# Recognition of RsxG by a nanobody

The target was the electron transport complex subunit RsxG from a Synergistales bacterium, possibly a single domain of it, and the binder was a 125-residue nanobody. All structures and changes in binding described here were computed, and none was measured.

Target sequence: MGYNLTVTPKGYGGLIEMVVGIDDEGKLIDIKILSHTETPGLGAKAADPAFSDQFEKKNVDRIVITKSAPTEENEVQAISGATITSSAVADGVNTALEYWSKNLKGEGNK

Starting design: QVQLVESGGGSVQAGGSLRLSCAASGQTFSIKQYGWFRQAPGKEREGVAALDVKYQVSYYADSVKGRFTVSLDNAKNTVYLQMNSLKPEDTALYYCAAAVPTSGSPLRPSNYDYWGQGTQVTVSA

Co-folded model of the target and the binder:
Amino acid sequence: MGYNLTVTPKGYGGLIEMVVGIDDEGKLIDIKILSHTETPGLGAKAADPAFSDQFEKKNVDRIVITKSAPTEENEVQAISGATITSSAVADGVNTALEYWSKNLKGEGNK
Amino acid sequence: QVQLVESGGGSVQAGGSLRLSCAASGQTFSIKQYGWFRQAPGKEREGVAALDVKYQVSYYADSVKGRFTVSLDNAKNTVYLQMNSLKPEDTALYYCAAAVPTSGSPLRPSNYDYWGQGTQVTVSA
């Protein structure tokens, strides 16, 4: 229950098309990379579970990219050598979270 | 003071593709969200896809997810609906809609202030 919101942040090689799942309470459920032109072996790893799974089940208003191991719930570790791509994915998630907060929050029937 | 004109409808066989266009004119600067809706004979009008202009966020009905894509050419004030892998159940009159206020469910017709006259899409088996 929630929304699957599609966003197209600009990555290193071009636009990244991705879906952001957000539940009725604003919790980030997951992400799915749909298409991209990021560099193989670097930014293209954004679609790998090792990176994308970090976004699952987060109760946060905003995601922050870190190069180090995450220490806070809102942190996601960048893909080594692909900070621009990693930041673009986080920007897409943050856009979806802000859109939800401003436009969809409170749309449940209560 | 917004006018919306749809085009691109027509007949296609199942599995085919069509691209609908919606040209917006008038006070287009005030438009915050575009929506595509459809109504088949004997059915209620249903939301298909929506696009928020500020955030560039899209939302789709489950029945069209993965097959349809909404996009906006902001310079031309034209919103598009790319429809791929069309099925007979996609047959309907398709409407473009625009909202000035953006609060609320993106696929709820009552959240939209301006409507086009519609363009017919017919998908044969």
């Amino acid at each position: 229950m929630g929304y699957n919101l599609t966003v197209t942040p600009k990555g290193y090689g071009g636009l990244i098309e991705m879906v952001v799942g957000i539940d009725d309470e604003g919790k980030l459920i997951d992400i799915k990379i749909l298409s991209h032109t990021e560099t193989p072996g670097l930014g293209a790893k954004a679609a790998d579970p090792a990176f994308s799974d970090q976004f699952e089940k987060k109760n946060v208003d905003r995601i922050v990219i870190t190069k180090s191991a995450p220490t806070e719930e809102n942190e996601v570790q960048a893909i080594s050598g692909a900070t621009i791509t990693s930041s673009a994915v986080a920007d897409g998630v943050n856009t979806a979270l802000e859109y939800w907060s401003k436009n969809l929050k409170g749309e449940g029937n209560k | 003071q917004v006018q919306l004109v749809e085009s691109g409808g027509g007949s296609v066989q199942a599995g085919g593709s069509l691209r609908l266009s919606c040209a917006a004119s008038g006070q287009t600067f005030s438009i915050k969200q575009y929506g595509w809706f459809r109504q088949a004979p004997g059915k209620e009008r249903e939301g298909v896809a929506a696009l928020d202009v500020k955030y560039q966020v899209s939302y789709y009905a489950d029945s069209v997810k993965g097959r349809f894509t909404v996009s906006l050419d902001n310079a031309k004030n034209t919103v598009y609906l790319q429809m791929n892998s069309l099925k007979p159940e996609d047959t309907a009159l398709y409407y473009c809609a625009a909202a000035v206020p953006t609060s609320g469910s993106p696929l709820r017709p009552s959240n939209y202030d301006y409507w086009g006259q519609g363009t017919q899409v017919t998908v044969s088996a």

Residues are numbered sequentially along each chain, without an antibody numbering scheme.

The starting design lay across a target helix and a neighbouring strand. In CDR2, D52, Y55 and V57 gathered around the helix's Y99, which also hydrogen-bonded to Q33 of CDR1. Binder S58 paired backbones with target T6, and Y59 rested on target Y3. CDR3 reached along the helix, with T102 and G104 hydrogen-bonding to target N103, and S105 and R108 engaging E107 in the loop beyond.

Each candidate was made from the best design so far, called the reference, and compared with it.

## S105Y

S105 in CDR3 made a backbone hydrogen bond to target E107. With tyrosine there, predicted affinity increased, and the candidate became the reference. Y105 lay against target Y3 and K110, suggesting that a longer side chain reached surface that serine could not.

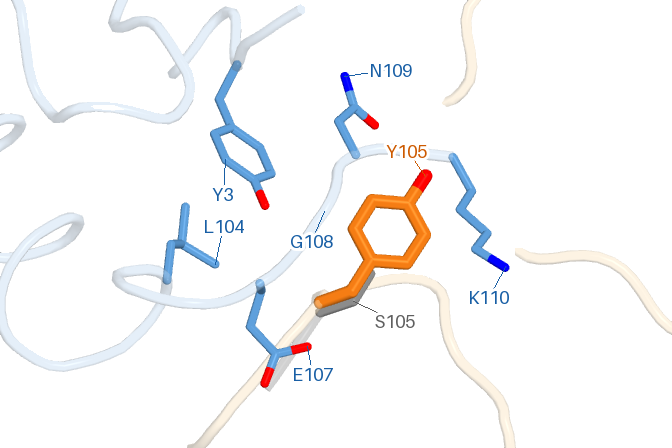
S105Y is shown near target Y3, E107 and K110, with the old side chain gray, the new one orange and target residues blue. Dashes in these pictures mark polar contacts in a single prediction; only those that persist from model to model count as bonds in the text.

## V57S+Y59F

In CDR2, V57 nestled against target L5 and Y99, and Y59 against target Y3. The pair of edits brought a large predicted loss, with no reliable binding pose. Serine may have weakened a hydrophobic patch, or the tyrosine hydroxyl may have mattered, but neither edit was tested alone.

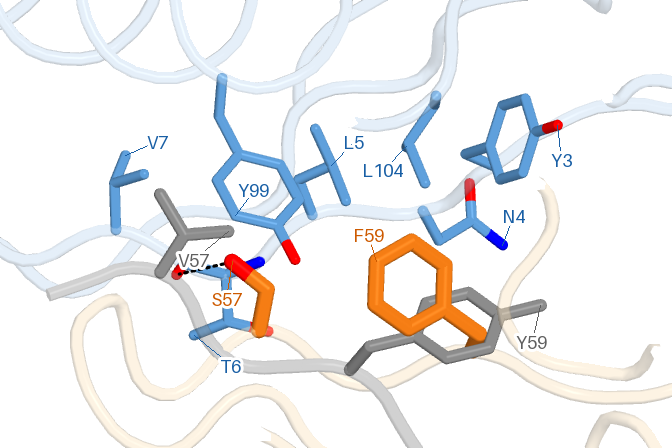
V57S+Y59F is shown with target Y3, L5 and Y99.

## D52V

D52 in CDR2 sat against target Y99. Valine was predicted to be severely damaging, and the complex could not be modelled with confidence. A branched, nonpolar side chain may have fitted poorly in the space the carboxylate occupied.

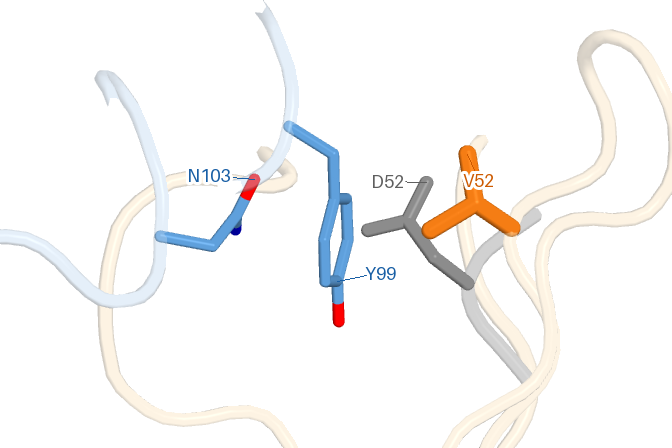
D52V appears beside target Y99 and N103.

## G104I

G104 in CDR3 hydrogen-bonded to target N103, backbone to backbone. The isoleucine candidate underperformed badly in silico and had no dependable pose. Such close main-chain approach probably left little room for a side chain.

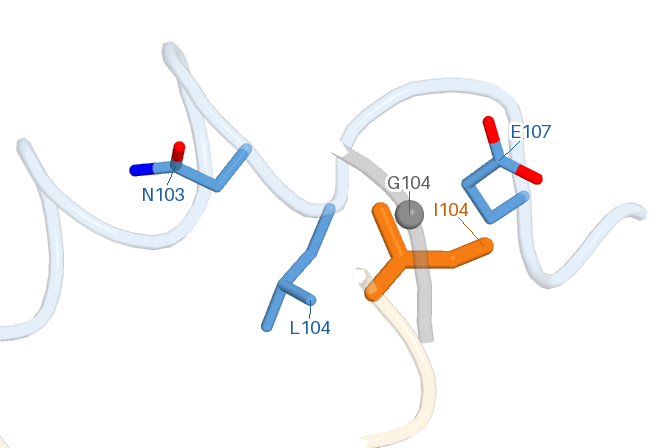
G104I is drawn with target N103, L104 and E107.

## P106Y

P106 in CDR3 only grazed target Y99 and L104. Predicted affinity fell sharply with tyrosine, and the nanobody's placement became uncertain. Proline restricts backbone rotation, so it may have contributed more by shaping the loop than by touching the target.

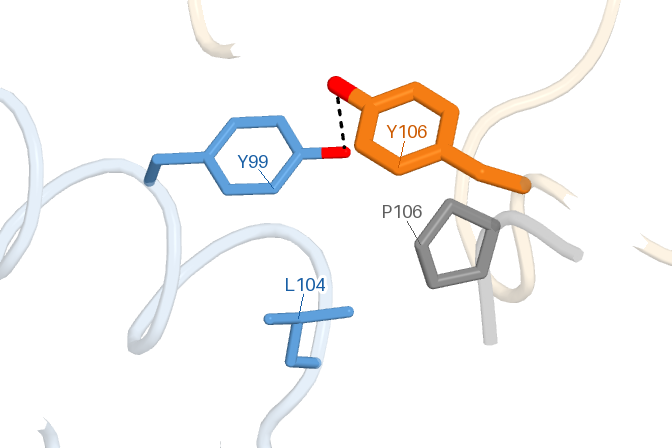
P106Y is shown next to target Y99 and L104.

## P106S

The same lightly contacting proline was replaced with a small, polar serine. This too gave a large predicted loss and no trustworthy pose. Bulk alone therefore seemed an unlikely explanation for the tyrosine result, which strengthened the case for the proline ring itself.

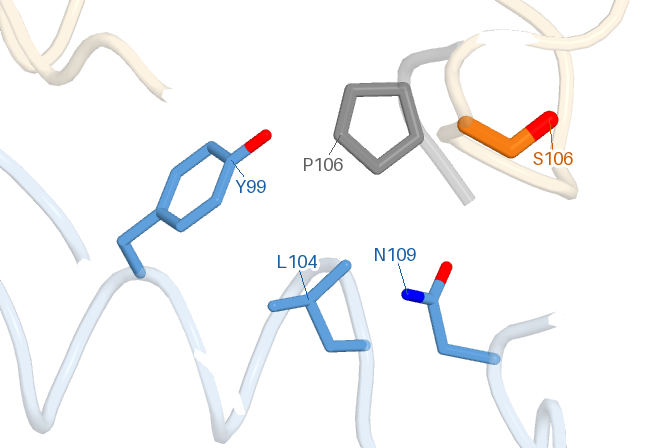
P106S appears with target Y99, L104 and N109.

## Y55H+R108S

Y55 in CDR2 covered T95, E98 and Y99 on the target helix, while R108 in CDR3 formed a salt bridge with target E107. Together the edits were predicted to be highly damaging, leaving the interface unresolved. They shrank an aromatic surface and removed a charge, and the blame could not be divided.

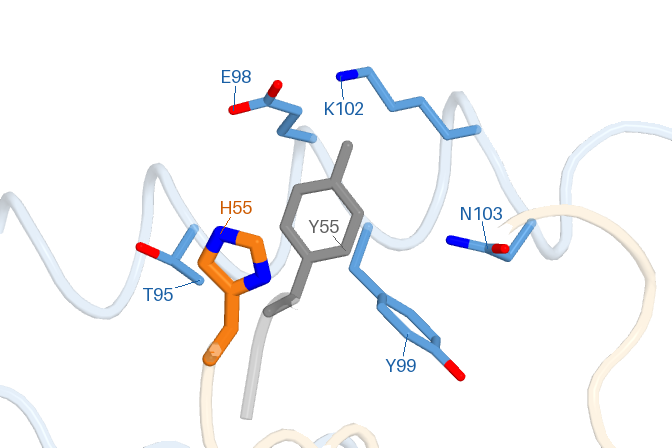
Y55H, from the double edit, is shown with target T95, E98 and Y99.

## D52E+Y55R

Both original CDR2 residues leaned on target Y99, and Y55 also on target T95 and E98. Predicted affinity decreased steeply, and no convincing complex emerged. Two long, charged side chains may have disrupted the fit around the target's ring, although their separate effects were hidden.

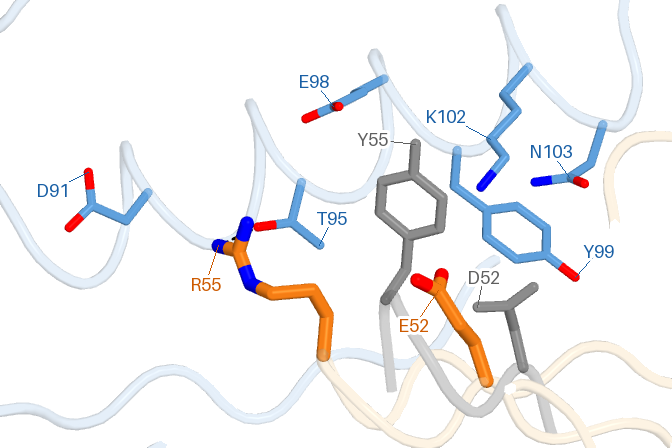
D52E+Y55R is drawn near target T95, E98 and Y99.

## Y105R

Y105 in the reference lay against target Y3 and K110. Arginine was predicted to be tolerated, with essentially no change, and tyrosine was kept. R105 hydrogen-bonded to target Y3, while binder R108 lost its salt bridge to target E107. The new bond may have offset the lost contacts, so an aromatic ring did not appear essential here.

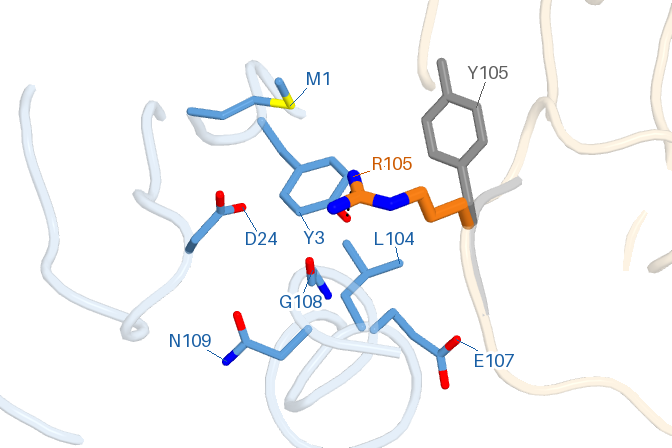
Y105R is shown among target residues including Y3, D24 and E107.

## G104S

Serine added a small side chain where G104 paired backbones with target N103. The result was a large predicted loss, without a credible pose. Since serine fared as poorly as isoleucine, the position probably needed glycine's compactness or its access to unusual backbone angles.

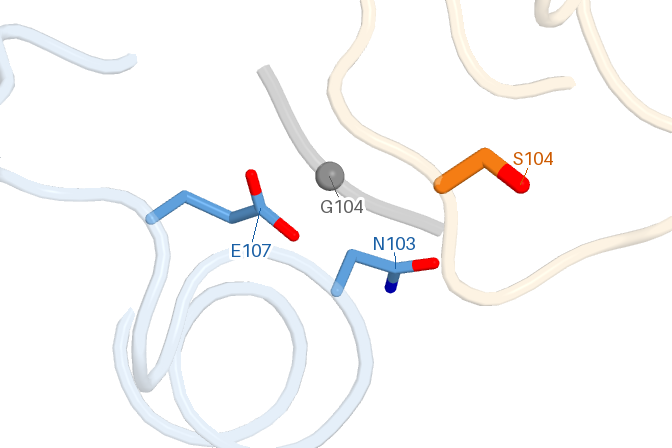
G104S appears beside target N103 and E107.

## S103L

S103 in CDR3 made only glancing contact with target N103. The leucine candidate underperformed the reference in silico. L103 merely brushed target K102 and N103, so it may have left a hydrophobic group exposed in polar surroundings with little packing in return.

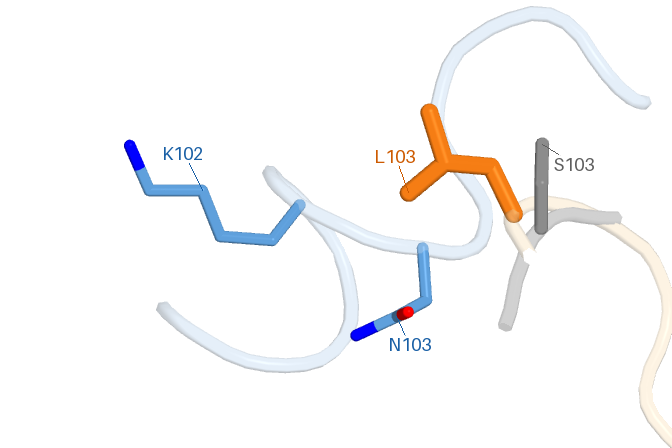
S103L is drawn with target K102 and N103.

## Y105W

Tryptophan enlarged the ring that rested on target Y3 and K110. Predicted affinity dropped markedly. W105 kept both partners, but binder Y59 no longer contacted target Y3. The broad indole may have crowded out that neighbour in a way that tyrosine and flexible arginine did not.

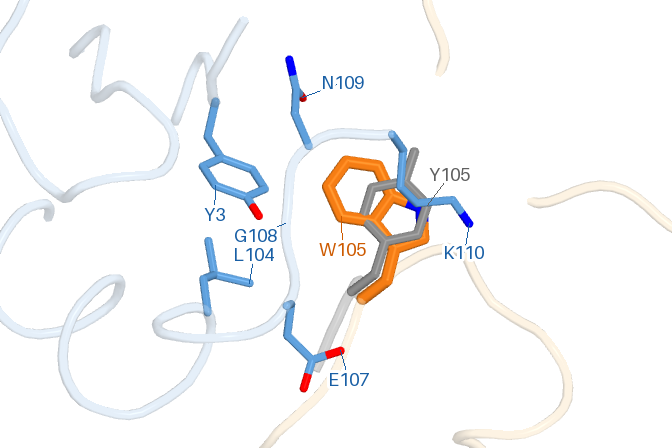
W105 and the Y105 it replaced are shown near target Y3, E107 and K110.

## Y55R

Y55, spread over target T95, E98 and Y99, was now changed on its own. Arginine was predicted to be very damaging, and no pose could be assigned with confidence. This edit alone could account for the loss with D52E+Y55R. Although target E98 offered an opposite charge, the helix apparently favored tyrosine's broad, flat surface.

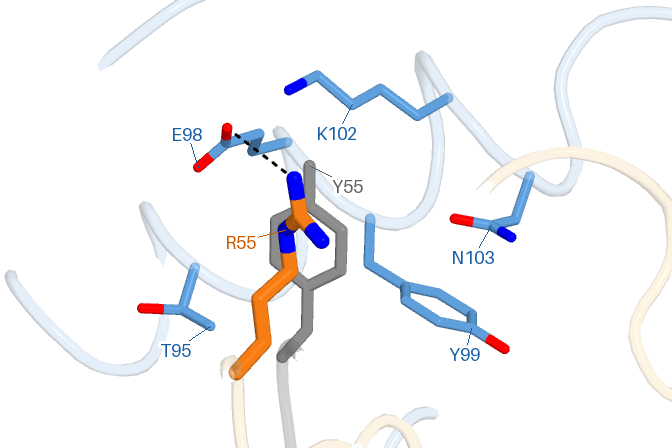
Y55R appears against target T95, E98 and Y99.

## S103K

Lysine replaced the serine that scarcely reached target N103. This produced a large predicted gain, and the candidate became the reference. K103 only skimmed target K102 and N103, much as leucine had, so the contacts did not explain the difference. A charged tip may simply have suited an exposed position better.

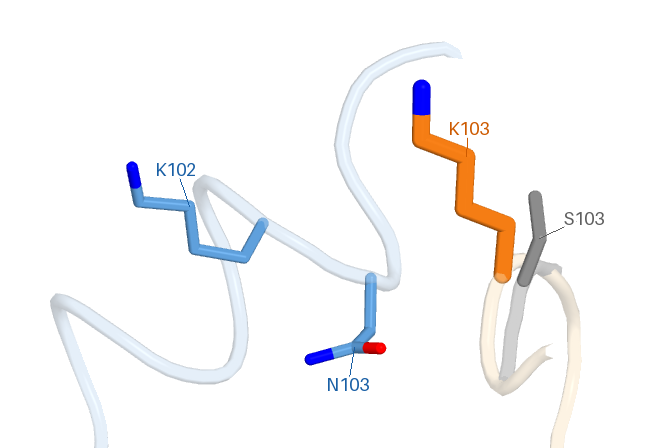
S103K is shown with target K102 and N103.

## P106H

Histidine replaced the proline at the fringe of target Y99 and L104. The candidate strongly underperformed in silico. H106 both packed and hydrogen-bonded with target Y99, but binder T102 and G104 lost their bonds to target N103, and R108 its salt bridge. The local gain seemingly came at the cost of the loop's overall arrangement.

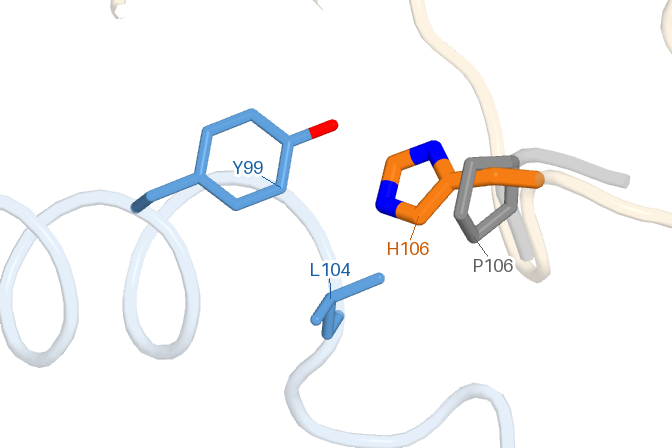
P106H is drawn beside target Y99 and L104.

## P106W

Tryptophan was tried at the same proline, with its faint contacts to target Y99 and L104. A large predicted loss followed, and the binding mode was left undefined. Small, polar and aromatic replacements had all fared poorly, consistent with a structural role for proline.

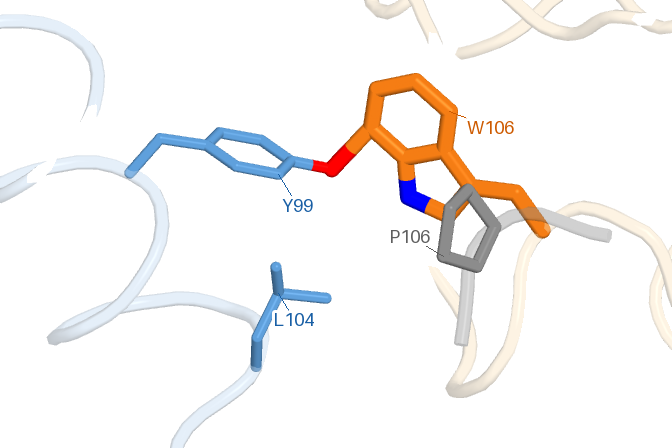
P106W appears near target Y99 and L104.

## F29S+Q33A

In CDR1, F29 had no persistent target contact, whereas Q33 hydrogen-bonded to target Y99. The combination was predicted to be advantageous and became the reference. Neither S29 nor A33 touched the target consistently, so the glutamine's bond appeared dispensable in this setting. The contacts offered no reason for the gain, and neither edit could be credited alone.

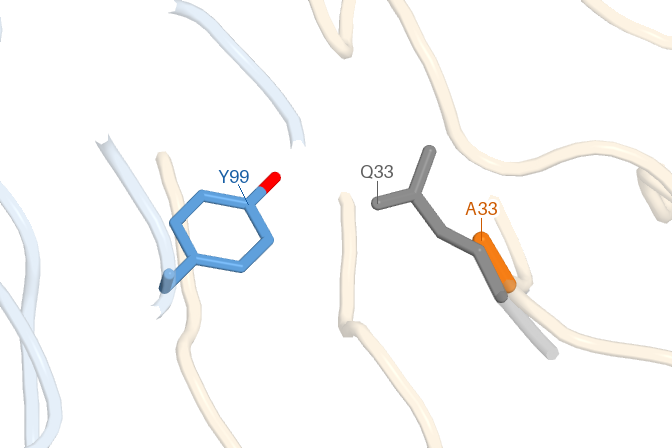
Q33A, from the double edit, is shown with target Y99.

## R108W

R108 in CDR3 was salt-bridged to target E107. Tryptophan decreased predicted affinity, and arginine was retained. W108 settled against target K110 instead, and this packing apparently did not repay the lost charge pairing.

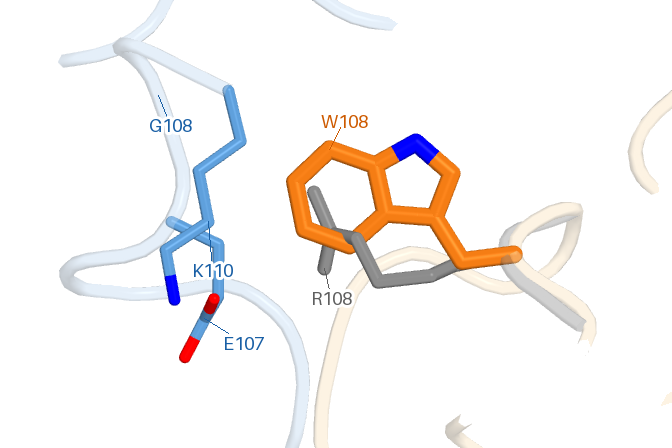
R108W is drawn with target E107, G108 and K110.

## The resulting design

The best design carried F29S+Q33A+S103K+S105Y and far outperformed the starting design in silico.

Final sequence: QVQLVESGGGSVQAGGSLRLSCAASGQTSSIKAYGWFRQAPGKEREGVAALDVKYQVSYYADSVKGRFTVSLDNAKNTVYLQMNSLKPEDTALYYCAAAVPTKGYPLRPSNYDYWGQGTQVTVSA

Its interface was predicted with confidence. CDR2 kept its contacts, and Y55 also hydrogen-bonded to target E98. In CDR3, G104 and R108 retained their partners, while Y105 lay against target Y3 and N109.

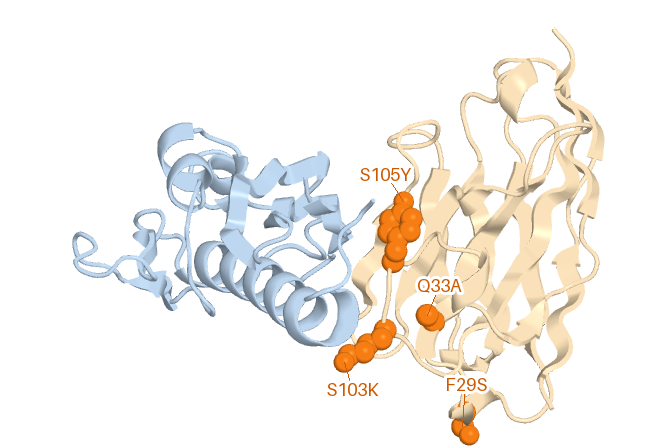
The whole final complex is shown with the target pale blue, the binder pale orange and side chains that differ from the start as orange spheres.

## What the target wants from a binder

The predictions favored close packing around target Y99, with aspartate at binder position 52 and tyrosine at 55 covering the helix. They also favored keeping V57 and Y59, tested only as a pair, on either side of the backbone bond from binder S58 to target T6.

In CDR3, they favored glycine at 104 for the backbone bond to target N103, proline at 106, probably for loop shape, and arginine at 108 opposite target E107. Position 105 suited tyrosine or arginine reaching target Y3. Lysine at 103 and the F29S+Q33A pair brought predicted gains with little or no direct contact.

The changes to avoid, by these predictions, were valine at 52, arginine at 55, leucine at 103, a side chain at 104, tryptophan at 105 or 108, and removal of the proline at 106.